The target was a type II toxin-antitoxin system HicB family antitoxin.

Target sequence: MKKIAVLIERDSDGNLVASTPELPGCYTQAKTMDELIVRMEEAIKLYLETVDEEFKKNLHKNFVGIQFLEVPMG

Starting nanobody, numbered sequentially along the chain: QVQLVESGGGLVQAGGSLRLSCAASERISDFASMGWFRQAPGKEREFVAAINWRDGRTDYADSVKGRFTISRDNNKNTISLQMNSLKPEDTAVYYCAASYSYLRRLFLGIVDHWGQGTQVTVSS

This is the structural model for those sequences.
């Protein structure tokens, strides 16, 4: 099992939209978090079936992580 | 339940044009991608064109590039396929497709909903 970071945002229609920095062009959306997670797990699996072995070997080599920073807000 | 309804199919002479439309029973922005597939008798259903809702990016099969244009109309809640310079090889049943996912492209494996199809026949 490998962990893949998933970014979740809400669109103007209220849909939850999932994407990931490591899988460019992999998007899914749903109206609830539970649906979103199920759909995104399926989408990631399918995406990885469409990429070559070189892509998979390089997974996690270029993406290091996400860091939250506190910044002054004026 | 989601319904997709195609219209605009018909008989046309080679070199002619047709415009297909697909109306959705829910907001088209609820899908990550929508598009068109086609199936000729005795052949597998094949990709024609898609639009990614998030950025509006379009994709086309090589066989239709430059001749077909996919577009969307949020006010009418439809997508359309303008088909120009039609060839007999374009004869098929055309299906509207919708997916909650987009994986660099729209393909059969991620389609969540299909329309019933509309026949396009291109005569010599």
């Amino acid at each position: 099992m490998k962990k893949i970071a998933v970014l979740i945002e809400r669109d103007s229609d209220g849909n939850l939209v999932a994407s990931t920095p490591e899988l460019p062009g992999c998007y899914t959306q749903a109206k609830t978090m539970d649906e979103l997670i199920v759909r995104m797990e399926e989408a990631i699996k399918l995406y990885l079936e469409t990429v070559d072995e070189e892509f998979k070997k390089n997974l996690h080599k270029n993406f290091v992580g996400i860091q939250f920073l506190e910044v002054p807000m004026g | 339940q989601v319904q997709l309804v195609e219209s605009g199919g018909g008989l046309v002479q080679a070199g002619g044009s047709l415009r297909l439309s697909c109306a959705a029973s829910e907001r088209i922005s609820d899908f990550a991608s929508m598009g068109w597939f086609r199936q000729a008798p005795g052949k597998e259903r094949e990709f024609v064109a898609a639009i990614n809702w998030r950025d509006g990016r379009t994709d086309y099969a090589d066989s239709v590039k430059g001749r077909f244009t996919i577009s969307r109309d949020n006010n009418k809640n439809t997508i359309s396929l303008q088909m120009n310079s039609l060839k007999p090889e374009d004869t098929a049943v055309y299906y509207c497709a919708a997916s909650y996912s987009y994986l660099r492209r729209l393909f059969l494996g991620i389609v969540d909903h299909w329309g019933q199809g509309t026949q396009v026949t291109v005569s010599s």

All structures and binding outcomes described here were computed, not measured.

## Step 1: positions 32 and 100

The mutations were A to T at position 32 (CDR1) and Y to H at position 100 (CDR3). A32 had rested against target Q29, while Y100 had packed on target R39 and made backbone hydrogen bonds with the target's strand residues T28 and Q29. The pair was predicted to make the binder less potent than the starting design, which remained the working design. No reliable pose emerged, and the two effects could not be separated.

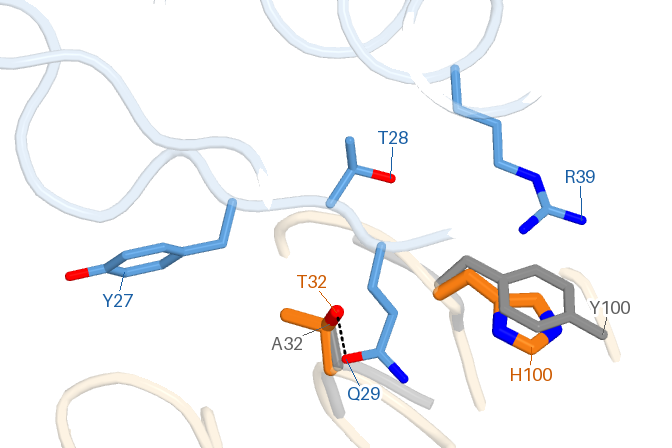
Y to H at position 100 and A to T at position 32 near target Y27, T28, Q29 and R39, with old side chains gray, new ones orange and target residues blue. Each close-up shows one of several predicted models, with close polar atoms joined by dashes; only those that persist from model to model count as bonds in the text.

## Step 2: positions 27 and 100

This step combined R to L at position 27 (CDR1) with Y to D at position 100. R27 had formed a salt bridge with target D13, and Y100 had lain against target R39. The variant was expected to bind much more weakly and was dropped. Its placement was uncertain, but leucine cannot form that salt bridge and aspartate offers little packing surface, so either may have contributed.

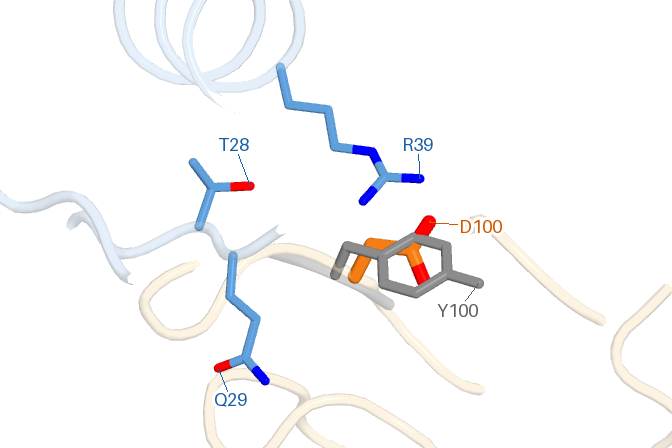
Y to D at position 100, overlaid on the earlier pose, with target T28, Q29 and R39.

## Step 3: position 30

The mutation was D to W at position 30 (CDR1). D30 had hydrogen-bonded to target N15 and Q29 and paired with target K31. Introducing tryptophan loosened predicted binding, and D30 stayed. The complex could not be modelled confidently, though this polar site probably favored a small acidic side chain.

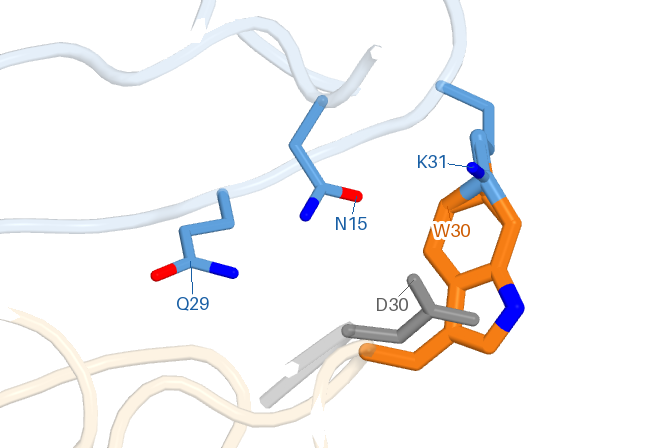
D to W at position 30, with target N15, Q29 and K31.

## Step 4: positions 100 and 110

Y to R at position 100 came with I to Y at position 110 (CDR3). Y100 had packed on target R39, and I110 had grazed target L46 in a helix. Predicted binding was judged far worse, and both mutations were discarded. No dependable pose was found. Repulsion between the new arginine and target R39 was plausible, as was crowding by the tyrosine.

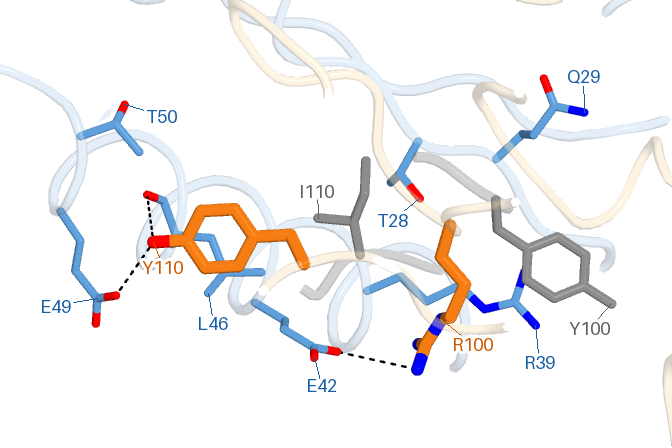
Y to R at position 100 and I to Y at position 110, with target T28, Q29, R39, E42, L46, E49 and T50.

## Step 5: position 110

Next came I to V at position 110, where the isoleucine had only brushed target L46. The binder was predicted to be about equally potent, and the working design was unchanged. V110 made no steady target contact, while binder R104 gained a hydrogen bond to the backbone of target P24. The lost contact had probably been too marginal to matter.

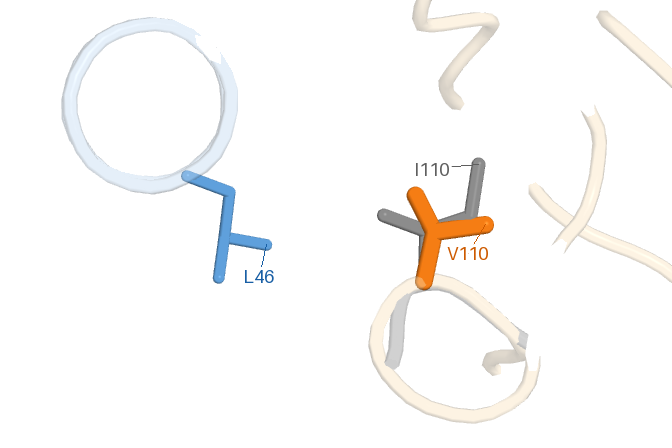
I to V at position 110, with target L46.

## Step 6: positions 54 and 100

The mutations were R to G at position 54 (CDR2) and Y to W at position 100. R54 had formed a salt bridge with target E9 and packed on target V17 and Y27; Y100 had met target T28, Q29 and R39. Much weaker binding was expected, and the variant was set aside. Its pose was unresolved. Glycine removed both charge and packing surface, but the tryptophan could also have been responsible.

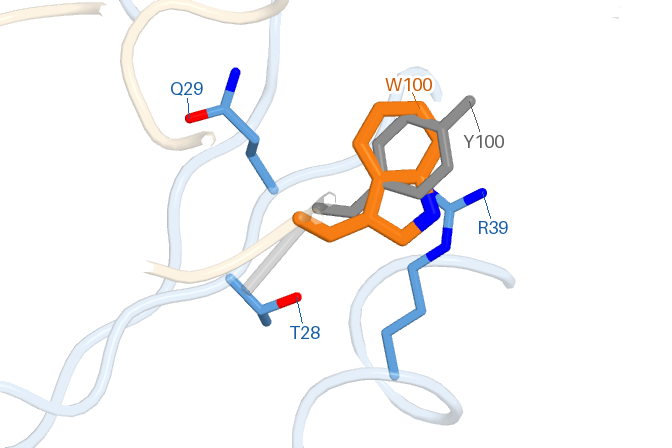
Y to W at position 100, overlaid on the earlier pose, with target T28, Q29 and R39.

## Step 7: positions 100 and 101

Y to L at position 100 was paired with S to G at position 101 (CDR3). Both original residues had hydrogen-bonded to target T28. With these introduced, predicted binding became much looser, and neither was kept. No convincing complex formed in the model. Losing the ring, losing the hydroxyl or adding flexibility may have unsettled CDR3 along the target strand.

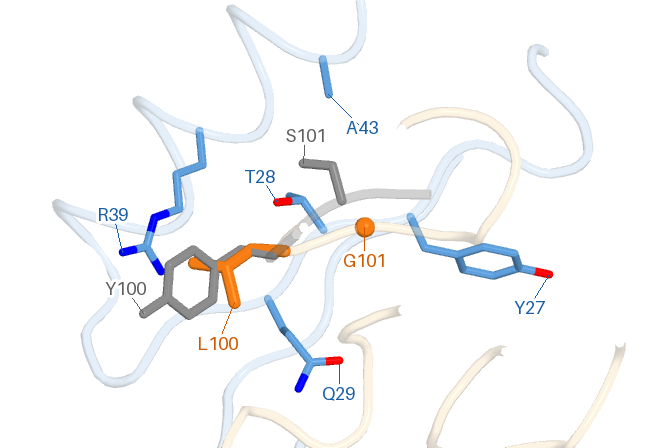
Y to L at position 100 and S to G at position 101, overlaid on the earlier pose, with target Y27, T28, Q29, R39 and A43.

## Step 8: positions 31 and 100

This step made F to L at position 31 (CDR1) and Y to P at position 100. F31 had lightly touched target Q29, with which Y100 shared a backbone hydrogen bond. Computed binding was far worse, so the working design stood. The pose was uncertain. Proline lacks a backbone NH and may have disrupted the strand pairing, although its effect was not isolated.

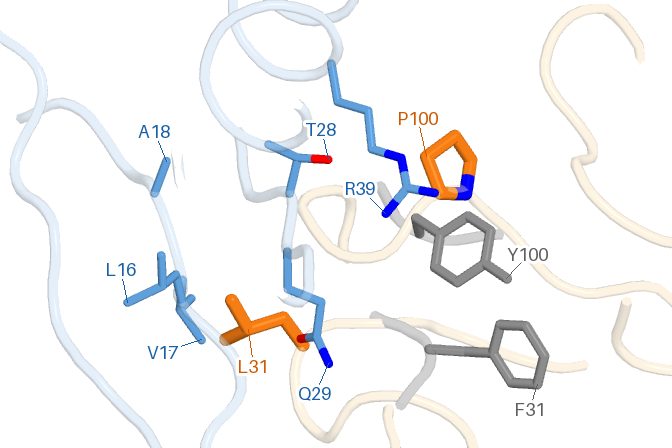
Y to P at position 100 and F to L at position 31, overlaid on the earlier pose, with target L16, V17, A18, T28, Q29 and R39.

## Step 9: positions 30 and 101

D to K at position 30 accompanied S to A at position 101. D30 had paired with target K31, and S101 had hydrogen-bonded to target T28. The mutations were predicted to leave the binder far less potent and were dropped. Without a trustworthy pose, like-charge repulsion at target K31 and loss of the serine hydroxyl both remained possible causes.

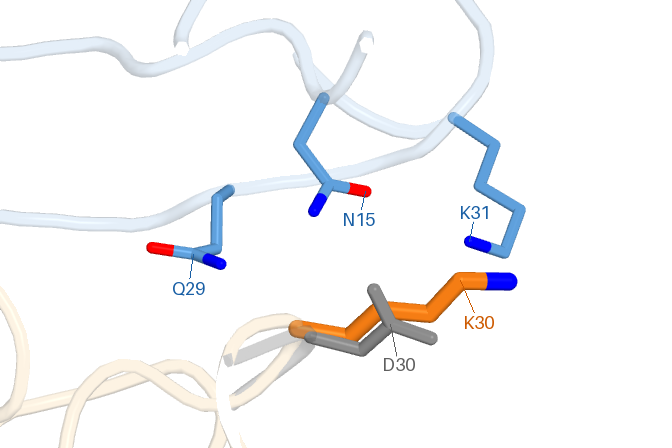
D to K at position 30, overlaid on the earlier pose, with target N15, Q29 and K31.

## Step 10: position 100

Y to Q at position 100 was tested alone, replacing the ring beside target R39. The variant was expected to bind more weakly, and Y100 stayed. Although no firm pose was obtained, this single mutation suggested that the tyrosine side chain mattered, since glutamine can make the same backbone bonds.

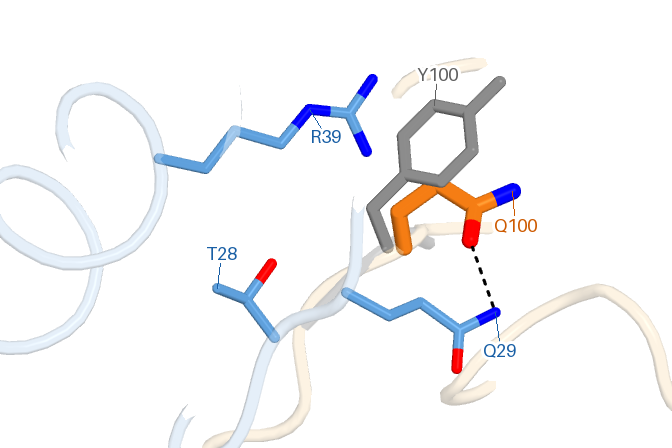
Y to Q at position 100, with target T28, Q29 and R39.

## Step 11: positions 100 and 104

The mutations were Y to D at position 100 and R to H at position 104 (CDR3). Y100 had packed on target R39; R104 had packed on target G25 and Y47 and bonded backbone to backbone with that glycine. Introducing both greatly loosened predicted binding, and they were discarded. The binder could not be placed reliably. Loss of Y100 was a likely contributor, leaving the histidine's role unknown.

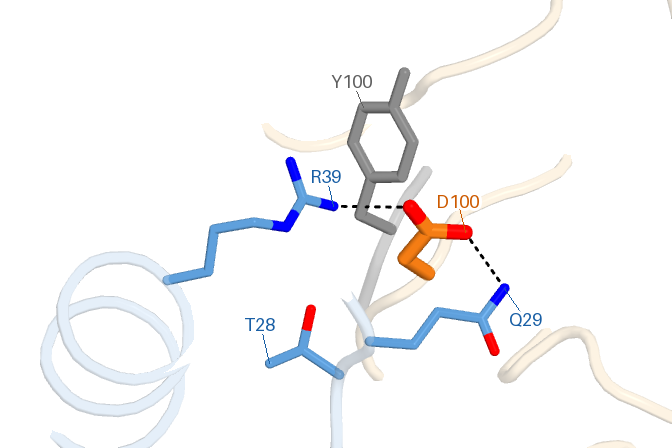
Y to D at position 100, with target T28, Q29 and R39.

## Step 12: positions 104 and 109

R to D at position 104 came with G to P at position 109 (CDR3). R104 had contacted target G25 and Y47, and G109 had just reached target L46. Predicted binding was judged better, and this variant became the working design.

D104 kept the backbone bond and packing with target G25 but lost target Y47. P109 packed on target L46, binder L106 gained target T50, and binder I110 gained target E42 and A43, while binder L103 lost target C26. Proline may have stiffened the loop against the helix, but neither mutation was tested alone.

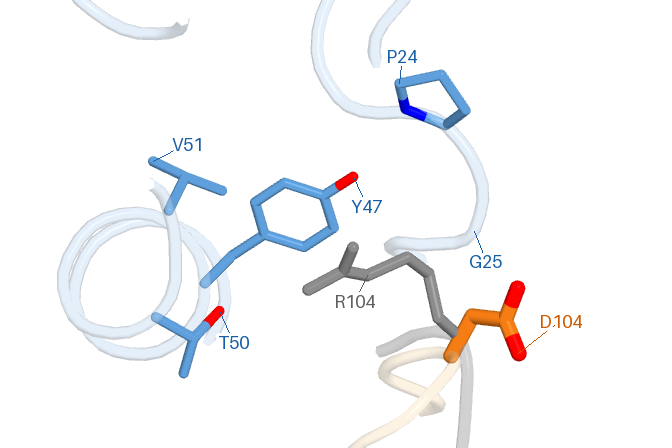
R to D at position 104, with target P24, G25, Y47, T50 and V51.

## Step 13: position 101

The mutation was S to Q at position 101, whose serine had hydrogen-bonded to target T28. It was predicted to render the binder far less potent and was not kept. No credible pose resulted. The site probably required a short hydroxyl-bearing side chain, with little room for a longer polar one.

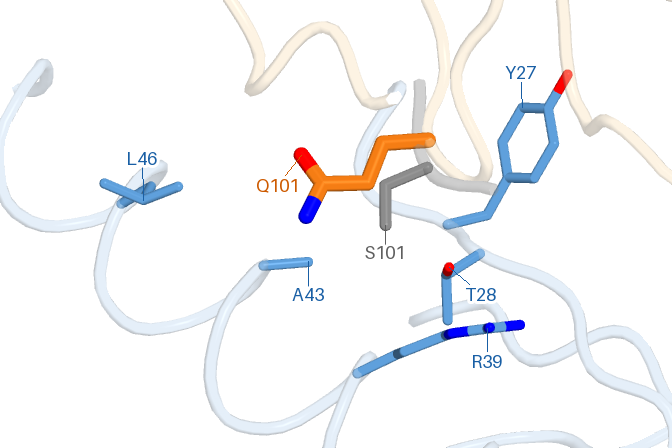
S to Q at position 101, with target Y27, T28, R39, A43 and L46.

## Step 14: position 53

W to T at position 53 (CDR2) replaced a residue with no steady target contact. The variant was expected to bind more strongly and became the working design.

T53 also stayed clear of the target. Neighboring R54, however, switched its salt bridge from target E9 to target D11 and gained a hydrogen bond to target Q29, while binder R105 began packing on target Y47. The benefit was presumably indirect, with the smaller side chain letting CDR2 settle differently.

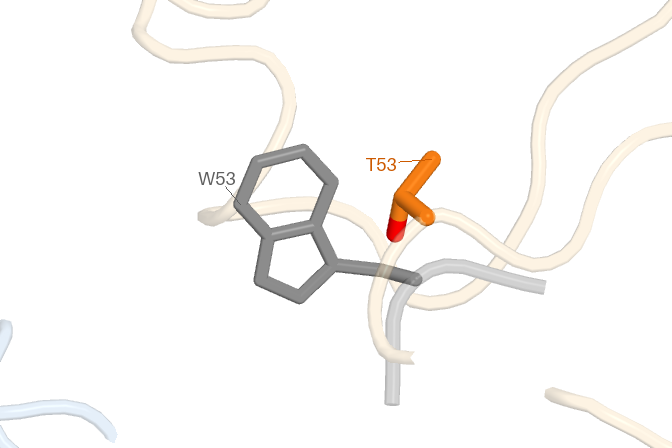
W to T at position 53, with no target residue close enough to be drawn.

## Step 15: positions 101 and 108

S to H at position 101 was combined with L to G at position 108 (CDR3). S101 had bonded to target T28, whereas L108 had no lasting target contact. Together they made predicted binding much looser and were dropped. The pose was indeterminate. Histidine may have crowded the serine's site, though glycine could also have destabilized the loop.

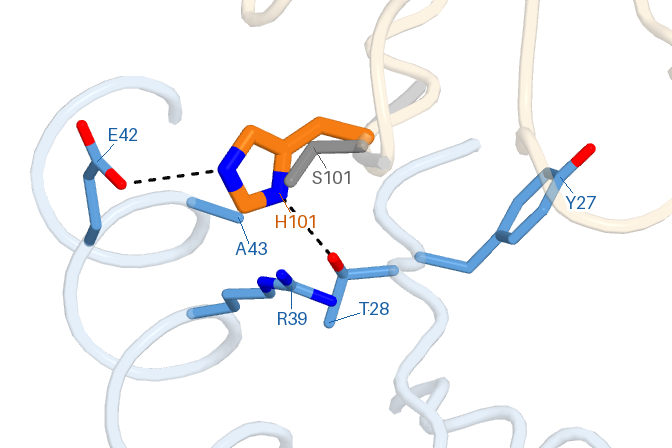
S to H at position 101, with target Y27, T28, R39, E42 and A43.

## Step 16: positions 101 and 103

The mutations were S to D at position 101 and L to A at position 103 (CDR3). S101 had bonded to target T28, and L103 had packed on target A43, L46 and Y47. Computed binding was far worse, and the working design stood. No reliable complex was modelled. Aspartate may have buried a charge, and alanine probably left the hydrophobic patch underfilled.

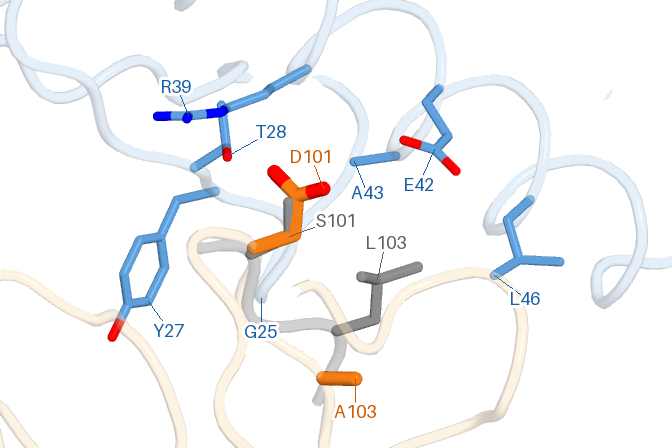
S to D at position 101 and L to A at position 103, overlaid on the earlier pose, with target G25, Y27, T28, R39, E42, A43 and L46.

## Step 17: positions 33 and 103

S to E at position 33 (CDR1) came with L to I at position 103. S33 had made no steady target contact, while L103 had covered target A43, L46 and Y47. The pair was predicted to make the binder more potent, and both entered the working design.

I103 retained those helix contacts, E33 made no steady contact, and binder R105 gained packing on target T50. Isoleucine preserved hydrophobic bulk and may have fitted better, but the contacts did not reveal which mutation helped.

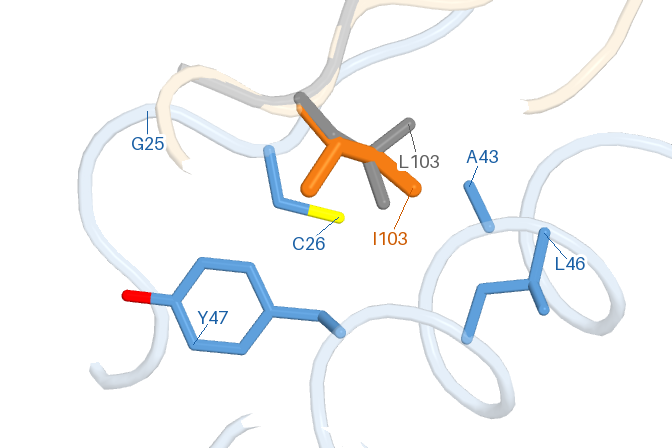
L to I at position 103, with target G25, C26, A43, L46 and Y47.

## Step 18: position 102

The mutation was Y to L at position 102 (CDR3). Y102 had packed on target Y27 and bonded to it backbone to backbone. Weaker binding was expected, so the tyrosine stayed.

L102 kept the hydrogen bond but lost the packing. Binder R54, I103 and R105 lost contact with target V17, A43 and T50, respectively, and binder D112 approached the like-charged target E42. The aromatic pairing had probably helped seat the wider interface.

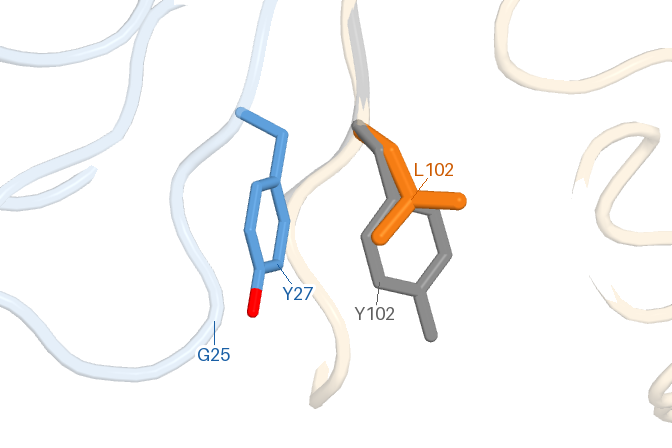
Y to L at position 102, with target G25 and Y27.

## Step 19: position 100

Y to S at position 100 replaced the residue that had bonded to target T28 and Q29 and packed on target R39. Introducing serine greatly loosened predicted binding, and it was not kept.

S100 preserved those contacts and added a hydrogen bond to target R39. Binder R27 gained a bond to the backbone of target D13 but neared the like-charged target K31. These contacts did not explain so large a loss; tyrosine's broad ring may have supplied support that serine could not.

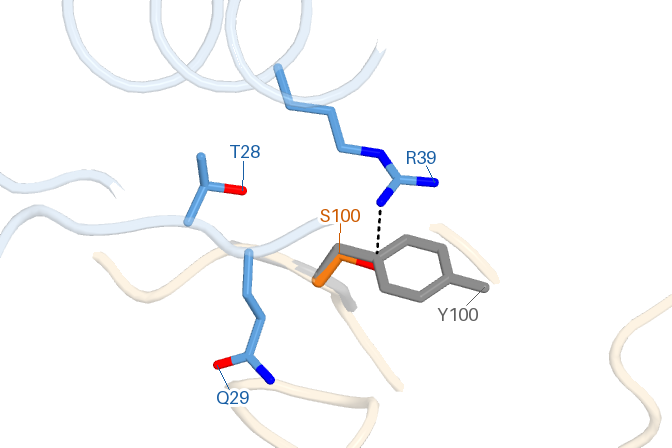
Y to S at position 100, with target T28, Q29 and R39.

## The resulting design

The best design came from step 17 and carried S to E at position 33, W to T at position 53, L to I at position 103, R to D at position 104 and G to P at position 109. Its interface was modelled confidently, and its predicted binding was far better than the starting design's.

Final sequence: QVQLVESGGGLVQAGGSLRLSCAASERISDFAEMGWFRQAPGKEREFVAAINTRDGRTDYADSVKGRFTISRDNNKNTISLQMNSLKPEDTAVYYCAASYSYIDRLFLPIVDHWGQGTQVTVSS

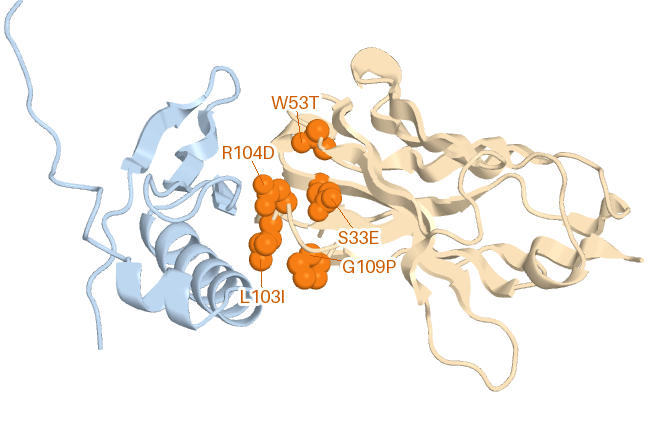
The final complex, with the target pale blue, the binder pale orange and side chains differing from the start as orange spheres.

## What the predictions favored

The predictions favored a CDR3 whose backbone paired with target G25 and the Y27 to Q29 strand. This stretch preferred tyrosine at binder position 100 against target R39, serine at 101 for target T28, and an aromatic ring at 102 against target Y27. Binder position 103 suited a bulky aliphatic side chain over target A43, L46 and Y47, with R105, L106 and I110 extending the helix coverage. D104 with P109 was favored as a pair.

The polar edge was served by complementary charges: binder R27 with target D13, binder D30 with target K31, and binder R54 with target D11. Beside R54, threonine was preferred to tryptophan at position 53.

The clearest changes to avoid were replacing Y100 or S101, which lowered predicted binding in every variant tried, and removing the acid at position 30 or the ring at position 102.